Researcher: The target is a thiamine-binding protein domain-containing protein from Terriglobia, possibly just one domain of it. The binder is a minibinder of 68 residues.
Target sequence: MVLELTIIPRGRDLSISSDIAGLVKIIEASGLDYRMTAFGTLVEGTWDQLMSLAKECHFEVRKKSERVLTMMRLDDYGERTGEIEGAVSRVEQKLGRAVKK
Starting binder sequence: NNEENEEIIERLEEEFEVARREYTFYYIEAYKAKKAGNPDKYSEASAEVKKAHREMDALLDEIERRRA

Structure prediction before any mutation:
Amino acid sequence: MVLELTIIPRGRDLSISSDIAGLVKIIEASGLDYRMTAFGTLVEGTWDQLMSLAKECHFEVRKKSERVLTMMRLDDYGERTGEIEGAVSRVEQKLGRAVKK
Amino acid sequence: NNEENEEIIERLEEEFEVARREYTFYYIEAYKAKKAGNPDKYSEASAEVKKAHREMDALLDEIERRRA
Repeated sequence: MVLELTIIPRGRDLSISSDIAGLVKIIEASGLDYRMTAFGTLVEGTWDQLMSLAKECHFEVRKKSERVLTMMRLDDYGERTGEIEGAVSRVEQKLGRAVKK
Repeated sequence: NNEENEEIIERLEEEFEVARREYTFYYIEAYKAKKAGNPDKYSEASAEVKKAHREMDALLDEIERRRA
């Protein structure tokens, strides 16, 4: 699933070093696939991975702000049949004889 | 009245969304400029992201005040 994440510190001036560079470091350290877009930072992962990442980013900003607005949008496209089918196809290829189409 | 106030809040929410897109855009530009070692672009994008952030914060305060 993909998380669109925007974190807005409230009631203080923005700090480029902590509120931008610091958050990007946290996202990079997660090892999750991410992209920074005009609609926010997009991160792909499991529910638990994405919620842990969003929590970490939120509370990092919360260290300097009494109030933080964190905006999240989740797009859950479920388990793709192609990935399940790919695992089955790899087993069939390993058997070497079922893949004759 | 409540109808007029709701219309103002809707307009403020639209303005917030515009400011949020500027915030995320210049957030990216500042990050890219820092990685590329381009201090002029970094300085420009940093000023714009801070401006968009102040606009968002002010708009959210106004929306909250009108809903109270």
How does this starting design sit?

Modeller: Two binder helices lie against the target. On helix 1, Phe16 packs on the target's Ile8 and Met71, Arg20 pairs with Glu4, and Tyr23, Tyr27, Ile28 and Tyr31 run along a largely greasy surface that includes Leu14, Ile20, Val24 and Met36. On helix 2, Tyr42, Ser46 and Lys50 pack on Ile16, and His53 meets Pro9. Farther along, Asp57 and Asp61 form salt bridges with Arg10, Glu64 forms one with Arg67, and Leu60 packs on Arg10 and Leu69. All of this is computed, not measured: the poses are modelled, and each verdict on binding reflects how a structure prediction model scores that variant's interface. Whether any candidate really binds is unknown.

Researcher: Take that design as the baseline. Tell me whether R21M, on helix 1, affects how the binder binds the target.

Modeller: It seems to: binding is predicted to weaken, so the starting design remains the baseline. The binder's Arg21 packs on the target's Phe39. Met21 gives that up and packs on Val99 instead, while the neighbouring Arg20 gains a contact with Thr6. One contact is traded for another, so the contacts alone don't explain the drop.

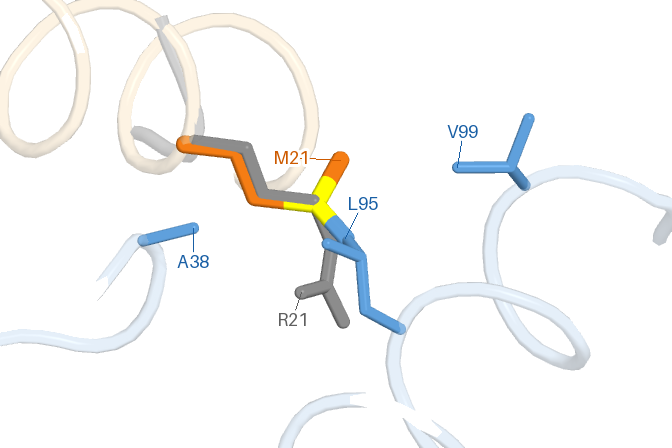
R21M, with the old binder laid onto the new pose: old side chain gray, new one orange, and target residues Ala38, Leu95 and Val99 blue. Dashes in these pictures mark polar contacts in a single prediction; the text counts only contacts that most of the models share.

Researcher: Imagine a version that differs from the baseline only by R20M/Y27F, both on helix 1. How does its affinity compare?

Modeller: Lower than the baseline's, by prediction, and the baseline stands. Arg20 has a salt bridge with the target's Glu4, hydrogen bonds to Thr6 and the backbone of Phe39, and packing on Met71. Met20 keeps only the packing, on Thr6 and Met71. Phe27 still packs on Ile20 and Met36 but loses Tyr27's hydrogen bond to the backbone of Asp19. Binder Tyr23 also leaves Leu14. Methionine can't replace arginine's polar contacts, which may contribute, but the two replacements can't be separated.

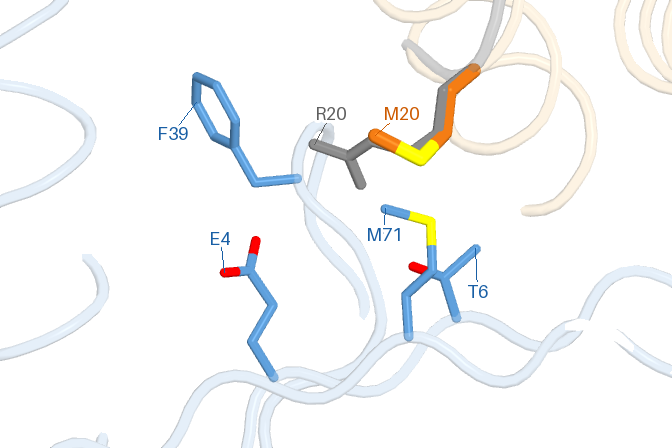
R20M, with target residues Glu4, Thr6, Phe39 and Met71.

Researcher: I'm curious whether R21Y/E64A, one replacement on each helix, leaves the target bound more firmly than the baseline does.

Modeller: No, less firmly, the predictions say; the baseline is unchanged. Tyr21 keeps the packing on the target's Phe39 and adds Ala38. At the other site, Glu64 has a salt bridge with Arg67, and Ala64 has no steady contact at all. Tyr23 again loses Leu14. Alanine carries no charge to offer Arg67, a plausible part of the cost, though the pairing leaves this unproven.

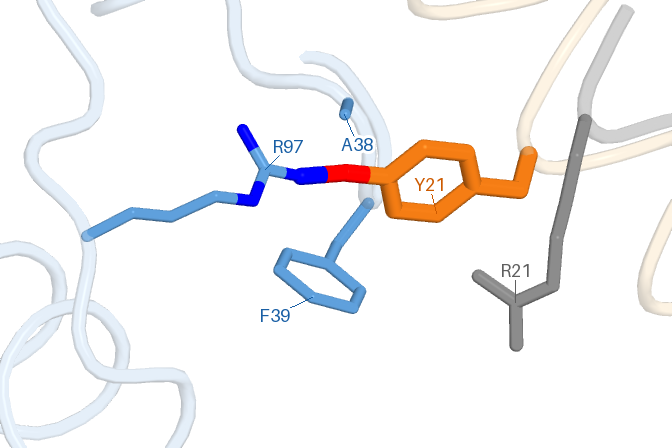
R21Y, with target residues Ala38, Phe39 and Arg97.

Researcher: Does K32Y, toward the end of helix 1, undermine what the baseline already does well?

Modeller: No, it builds on it: predicted binding improves, and K32Y is carried forward into a new baseline. Lys32 has no steady contact with the target, whereas Tyr32 packs on Met36, and Tyr31 beside it gains Ile20. There are losses too: Arg20 drops its hydrogen bonds to Thr6 and the backbone of Phe39, and Arg21 leaves Phe39. The contacts don't say whether gaining the ring or shedding the lysine matters more.

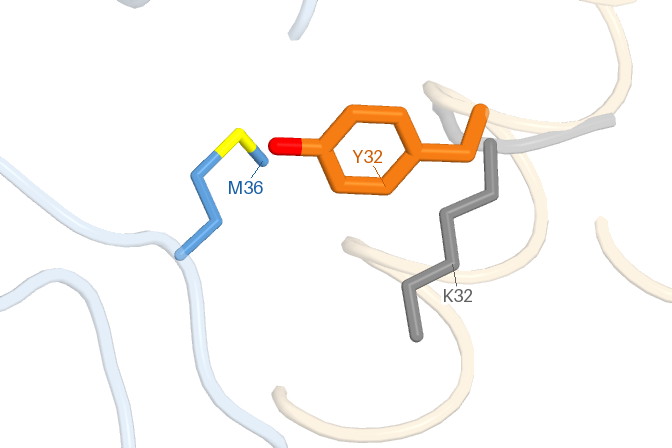
K32Y, with the old binder laid onto the new pose and target residue Met36.

Researcher: Then, from that baseline, is the binder a worse one after Y32E?

Modeller: No, it is expected to bind about the same, and Tyr32 stays in the baseline. Glu32 has no steady contact, so the packing on the target's Met36 disappears, while Arg20 recovers its hydrogen bond to Thr6. Since glutamate holds level without touching Met36, that contact is probably not the whole story of K32Y. Removing lysine's positive charge may be part of it.

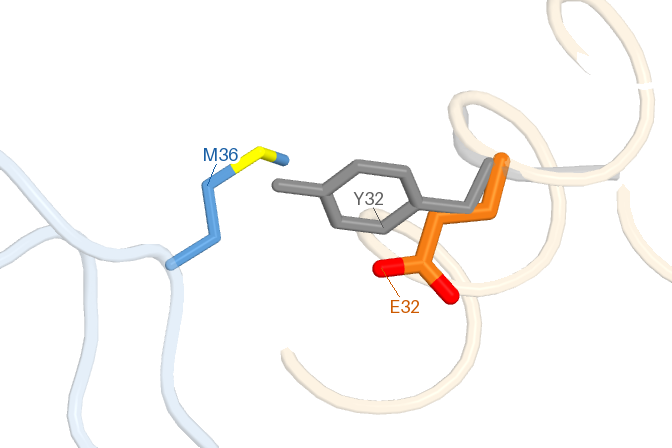
Y32E, with target residue Met36.

Researcher: Tell me whether F25Y, also on helix 1, affects how the binder binds.

Modeller: It doesn't appear to; predicted binding is roughly level, and the baseline keeps Phe25. That residue only grazes the target's Ala38, and Tyr25 does the same. Arg21 regains its packing on Phe39. Both side chains are aromatic and similar in size, which fits the small effect.

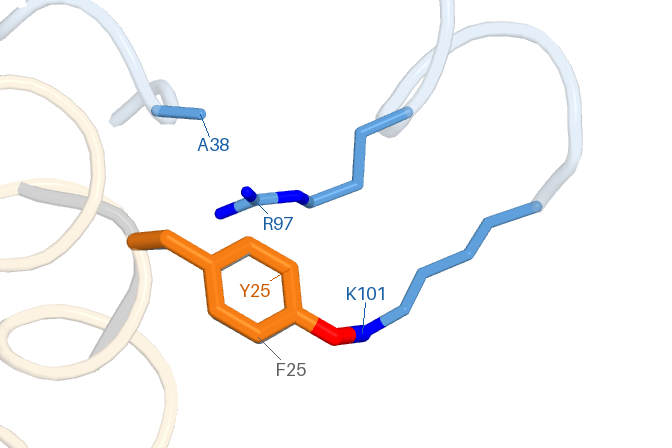
F25Y, with target residues Ala38, Arg97 and Lys101.

Researcher: Now imagine the baseline changed only by F25N. How does its affinity compare?

Modeller: Lower, by prediction, so Phe25 stays. Asn25 touches the target's Ala38 as lightly as phenylalanine does. Around it, Arg21 gains Phe39 and Ser46 gains Ile16, while Lys50 loses Leu14. The contacts don't account for the drop. Asparagine is smaller and polar, so losing the aromatic ring may be what hurts.

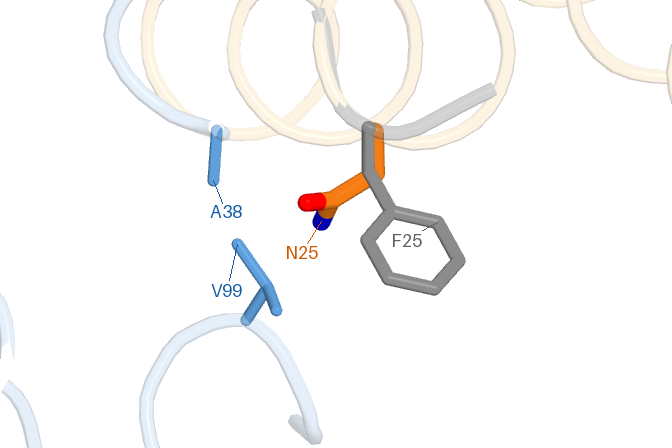
F25N, with target residues Ala38 and Val99.

Researcher: I'd like your insight on Y42F/L60Y, both on helix 2. Does the pair leave the target bound more firmly?

Modeller: No, far less firmly in the predictions, and the baseline is kept. Yet the contacts look healthy: Phe42 still packs on the target's Ile16, Tyr60 still packs on Arg10 and Leu69, and Arg20 and Arg21 even gain contacts with Thr6 and Phe39. Nothing there explains so large a fall. Tyrosine is bulkier than leucine and may suit position 60 poorly, but the pair doesn't isolate that.

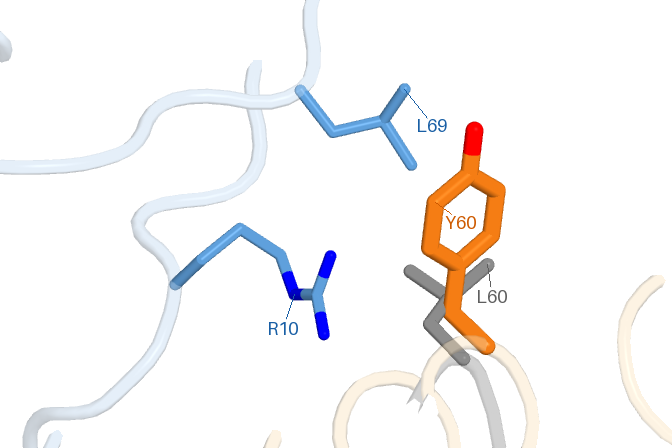
L60Y, with target residues Arg10 and Leu69.

Researcher: Does R21K undermine what the baseline does well?

Modeller: No, it keeps pace: predicted binding is about the same, and Arg21 remains. In this baseline Arg21 only brushes the target's Ala38, and Lys21 has no steady contact. The positive charge is preserved and there is little contact to lose, which fits the flat result.

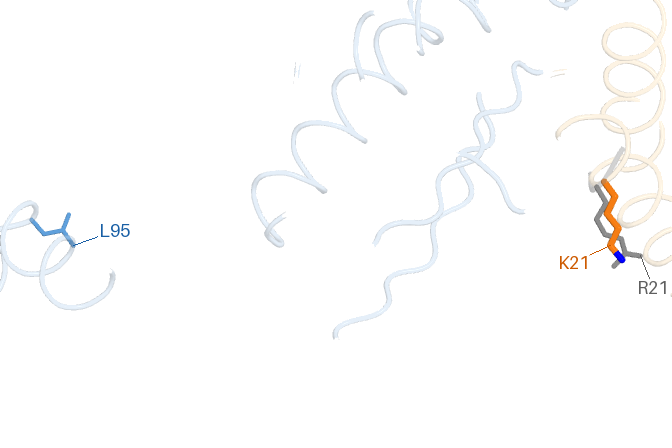
R21K, with target residue Leu95.

Researcher: Is the binder a worse one after L60D?

Modeller: Yes, it is predicted to bind far worse, and Leu60 stays. Leu60 packs on the target's Arg10 and Leu69. Asp60 forms salt bridges with Arg10 and Arg67 but leaves Leu69. Elsewhere, Phe16 moves off Met71 onto Arg10 and Leu69, and Tyr23 exchanges Thr6 and its hydrogen bond to the backbone of Ile7 for packing on Ile8. Even with two arginines nearby, a charged side chain seems a poor substitute for a greasy one here.

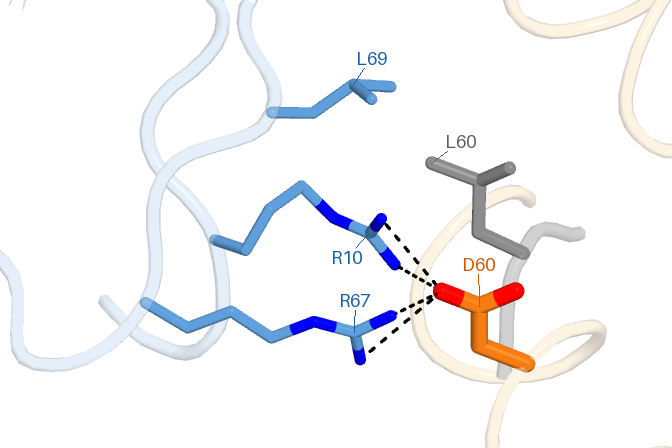
L60D, with target residues Arg10, Arg67 and Leu69.

Researcher: Tell me whether K50L/D61N, both on helix 2, affects binding.

Modeller: It seems to: binding is predicted to weaken sharply, so neither replacement is kept. Leu50 packs on the target's Leu14 and Ile16, just as Lys50 does. Asn61 has a hydrogen bond to Arg10 where Asp61 has a salt bridge. On helix 1, Tyr23 loses Leu14, and Tyr27 loses Met36 and its hydrogen bond to the backbone of Asp19. Asparagine is neutral, so the weaker answer to Arg10 may contribute, but the two changes arrive together.

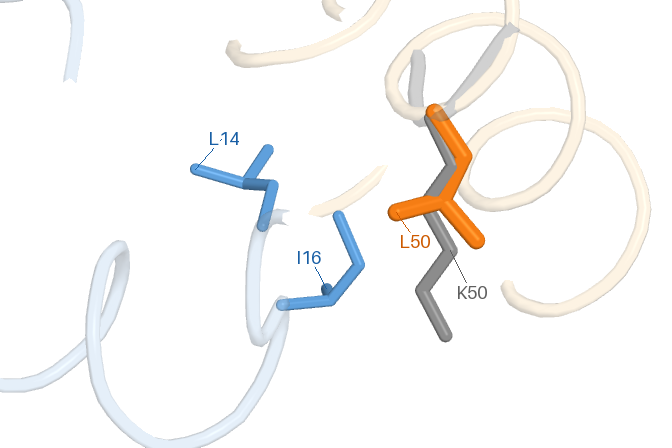
K50L, with target residues Leu14 and Ile16.

Researcher: Imagine the baseline with only F25I/Y27P added on helix 1. How does its affinity compare?

Modeller: Much lower, by prediction; the baseline holds. Ile25 packs properly on the target's Ala38, but Pro27 keeps only Ile20, losing Met36 and the hydrogen bond to the backbone of Asp19. Tyr31 lets go of Ile20 and Met36, and Val49 lets go of Ile20. Arg20 and Arg21 gain some contacts, with Thr6 and Ala38. Proline disfavours the middle of a helix, so it is the likelier culprit, though the pair doesn't prove it.

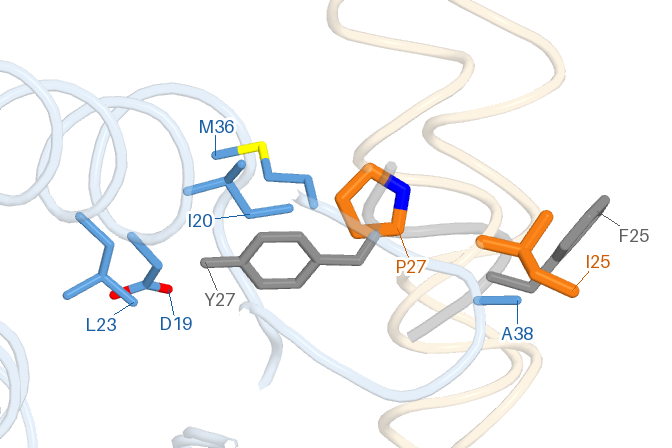
F25I/Y27P, with target residues Asp19, Ile20, Leu23, Met36 and Ala38.

Researcher: I'm curious about D57L on helix 2. Is the target held more firmly?

Modeller: No, far less firmly, as modelled, and Asp57 stays. It packs on the target's Arg10, forms a salt bridge with it, and hydrogen-bonds to the backbone of Gly11. Leu57 keeps only the packing. Glu64 picks up a salt bridge with Arg10, but Tyr27 loses its hydrogen bond to the backbone of Asp19, Lys50 loses Leu14, and Val49 swaps Ile20 for Ile16. The likely reason is that leucine has no charge to pair with Arg10.

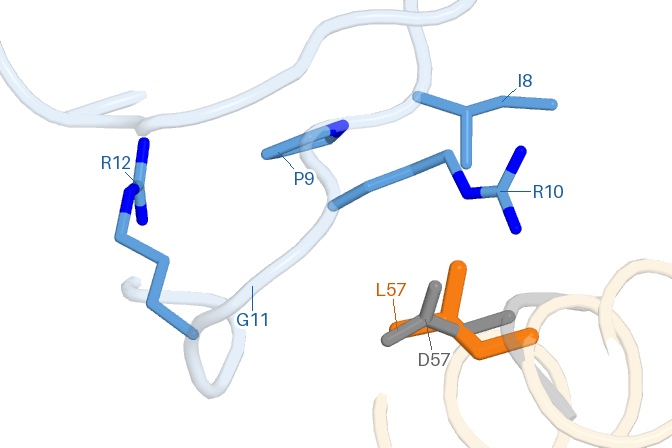
D57L, with target residues Ile8, Pro9, Arg10, Gly11 and Arg12.

Researcher: Does F16S/Y31F, near either end of helix 1's contact surface, undermine the baseline?

Modeller: Yes, severely, according to the predictions, so both original residues remain. Phe16 packs on the target's Ile8 and Met71, while Ser16 has no steady contact. Phe31 keeps Val24 but loses Ile20 and Met36. Thr24 also leaves Gly40, and Leu60 leaves Leu69. Serine is too small and polar to replace a phenylalanine on a greasy patch, a probable factor, though Y31F may share the blame.

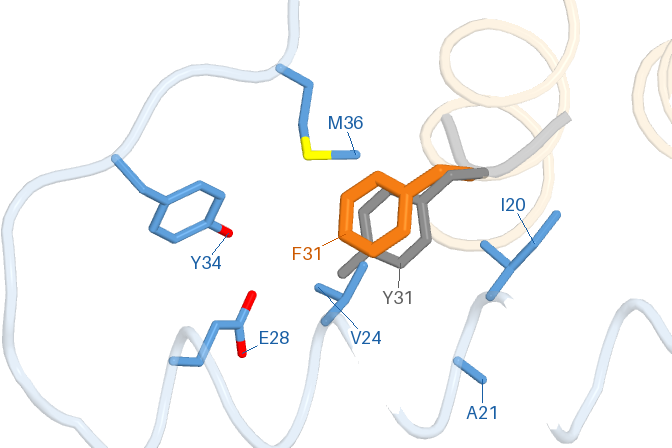
Y31F, with target residues Ile20, Ala21, Val24, Glu28, Tyr34 and Met36.

Researcher: Is the binder a worse one after D57Q/L60Q on helix 2?

Modeller: Yes, it is predicted to bind worse, and the baseline is unchanged. Gln57 still packs on the target's Arg10 and hydrogen-bonds to the backbone of Gly11, adding the backbone of Arg12, but the salt bridge is gone. Gln60 keeps Arg10 and loses Leu69. Arg20 regains a hydrogen bond to Thr6. Glutamine is polar but neutral, so it may serve neither site well; the pair can't apportion the loss.

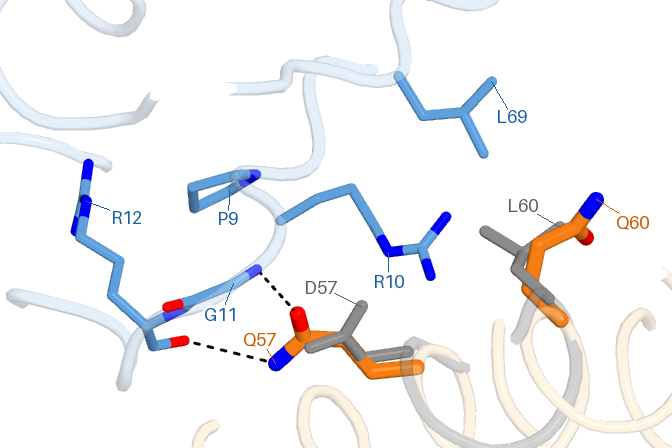
D57Q/L60Q, with target residues Pro9, Arg10, Gly11, Arg12 and Leu69.

Researcher: Tell me whether R20K/T24N, both on helix 1, affects binding.

Modeller: It seems to: binding is predicted to improve, and both replacements enter the new baseline. Arg20 now packs only on the target's Met71. Lys20 keeps that, adds Thr6, and hydrogen-bonds to the backbone of Phe39. Asn24 keeps Thr24's hydrogen bond to the backbone of Ala38 and adds one to Thr6, packing on Ala38 instead of Phe39 and Gly40. The extra polar contacts plausibly help, but the credit can't be divided.

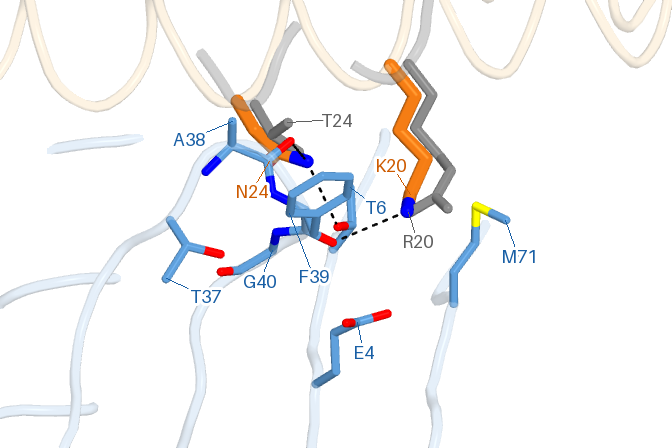
R20K/T24N, with target residues Glu4, Thr6, Thr37, Ala38, Phe39, Gly40 and Met71.

Researcher: Imagine this new baseline with only R21M added. How does its affinity compare?

Modeller: Comparable, by prediction, so Arg21 stays. Both Arg21 and Met21 pack on the target's Phe39 here. Against the starting design, the same replacement loses Phe39 and is predicted to weaken binding. Keeping that contact may be why it now costs nothing.

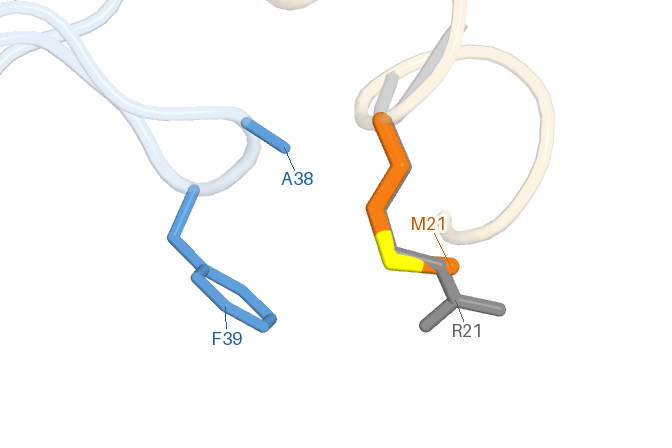
R21M in the later baseline, with target residues Ala38 and Phe39.

Researcher: Does Y27L/I28A, two neighbours on helix 1, leave the target bound more firmly?

Modeller: Yes, more firmly, the predictions suggest, and the pair joins the baseline. Leu27 keeps the target's Ile20 but gives up Met36 and the hydrogen bond to the backbone of Asp19. Ala28 still packs on Met36 and Thr37. Asn24 gains Phe39 and Gly40 and Phe25 now packs on Ala38, while Lys20 and Asn24 lose backbone hydrogen bonds and Tyr23 loses Leu14. With gains and losses this mixed, the contacts don't settle the reason. Smaller side chains are evidently acceptable at these positions in the model.

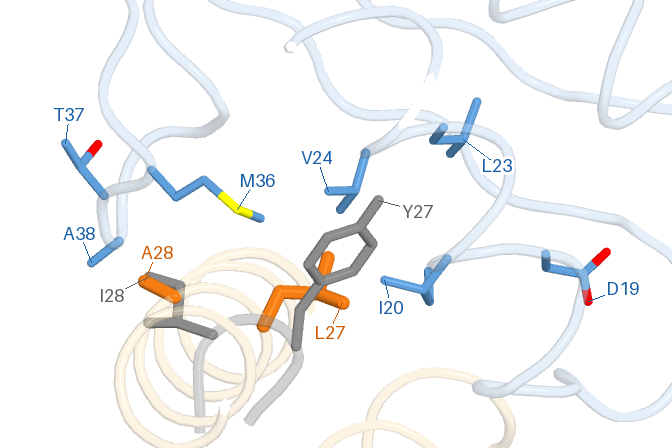
Y27L/I28A, with target residues Asp19, Ile20, Leu23, Val24, Met36, Thr37 and Ala38.

Researcher: Does L27I/S46A, one replacement on each helix, undermine that baseline?

Modeller: No, it keeps pace: predicted binding is about the same, and the baseline is retained. Ile27 packs on the target's Ile20 just as Leu27 does, and Ala46 packs on Ile16, which Ser46 hardly reaches. Leucine and isoleucine are alike in size and greasiness, which fits the level result.

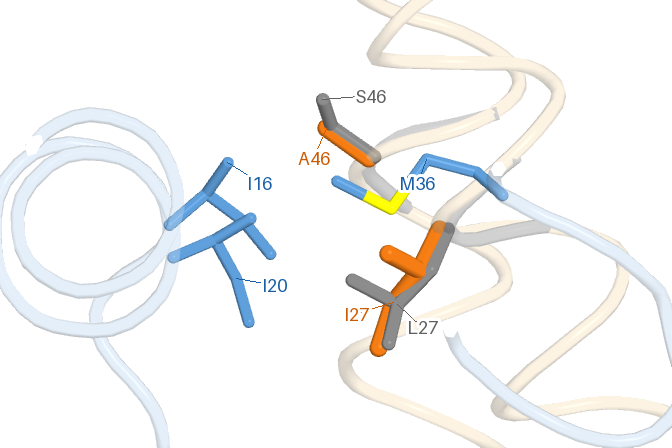
L27I/S46A, with target residues Ile16, Ile20 and Met36.

Researcher: Which candidate comes out best overall?

Modeller: The one carrying K32Y, R20K/T24N and Y27L/I28A, predicted to bind far better than the starting design.
Best binder sequence: NNEENEEIIERLEEEFEVAKREYNFYLAEAYYAKKAGNPDKYSEASAEVKKAHREMDALLDEIERRRA

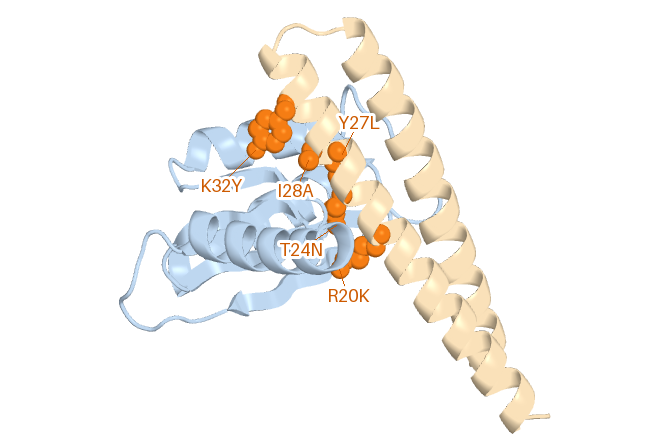
The whole final complex, with the target pale blue, the binder pale orange, and the side chains that differ from the start as orange spheres.

Researcher: So what does this target want from a binder?

Modeller: The predictions favor a greasy helix 1 and an acidic end to helix 2, with one leucine among the acids. Asp57 should stay acidic to answer the target's Arg10: leucine alone there is very costly, and glutamine does poorly in a pair. Position 60 wants leucine, on Arg10 and Leu69. Aspartate alone fails badly, and tyrosine and glutamine both sit in losing pairs. Asp61 and Glu64 look worth keeping for Arg10 and Arg67, though only paired changes test them.

On helix 1, Phe16 belongs on Ile8 and Met71, and Tyr31 on Val24 and Met36, with the caveat that they are tested only together. Position 20 appears to prefer a positive charge, and asparagine at 24 goes with a gain, but both rest on paired changes. Position 25 favors an aromatic ring over asparagine. Position 27 accepts leucine or isoleucine against Ile20, alanine is acceptable at 28, and proline in this stretch is best avoided. At 32, tyrosine and glutamate score alike, and tyrosine beats lysine. Position 21 is more forgiving, at least in the later baselines.

The broader lesson is to match each patch: acids for the arginines, greasy side chains for the greasy surface, and no assumption that a new salt bridge repays a lost greasy contact.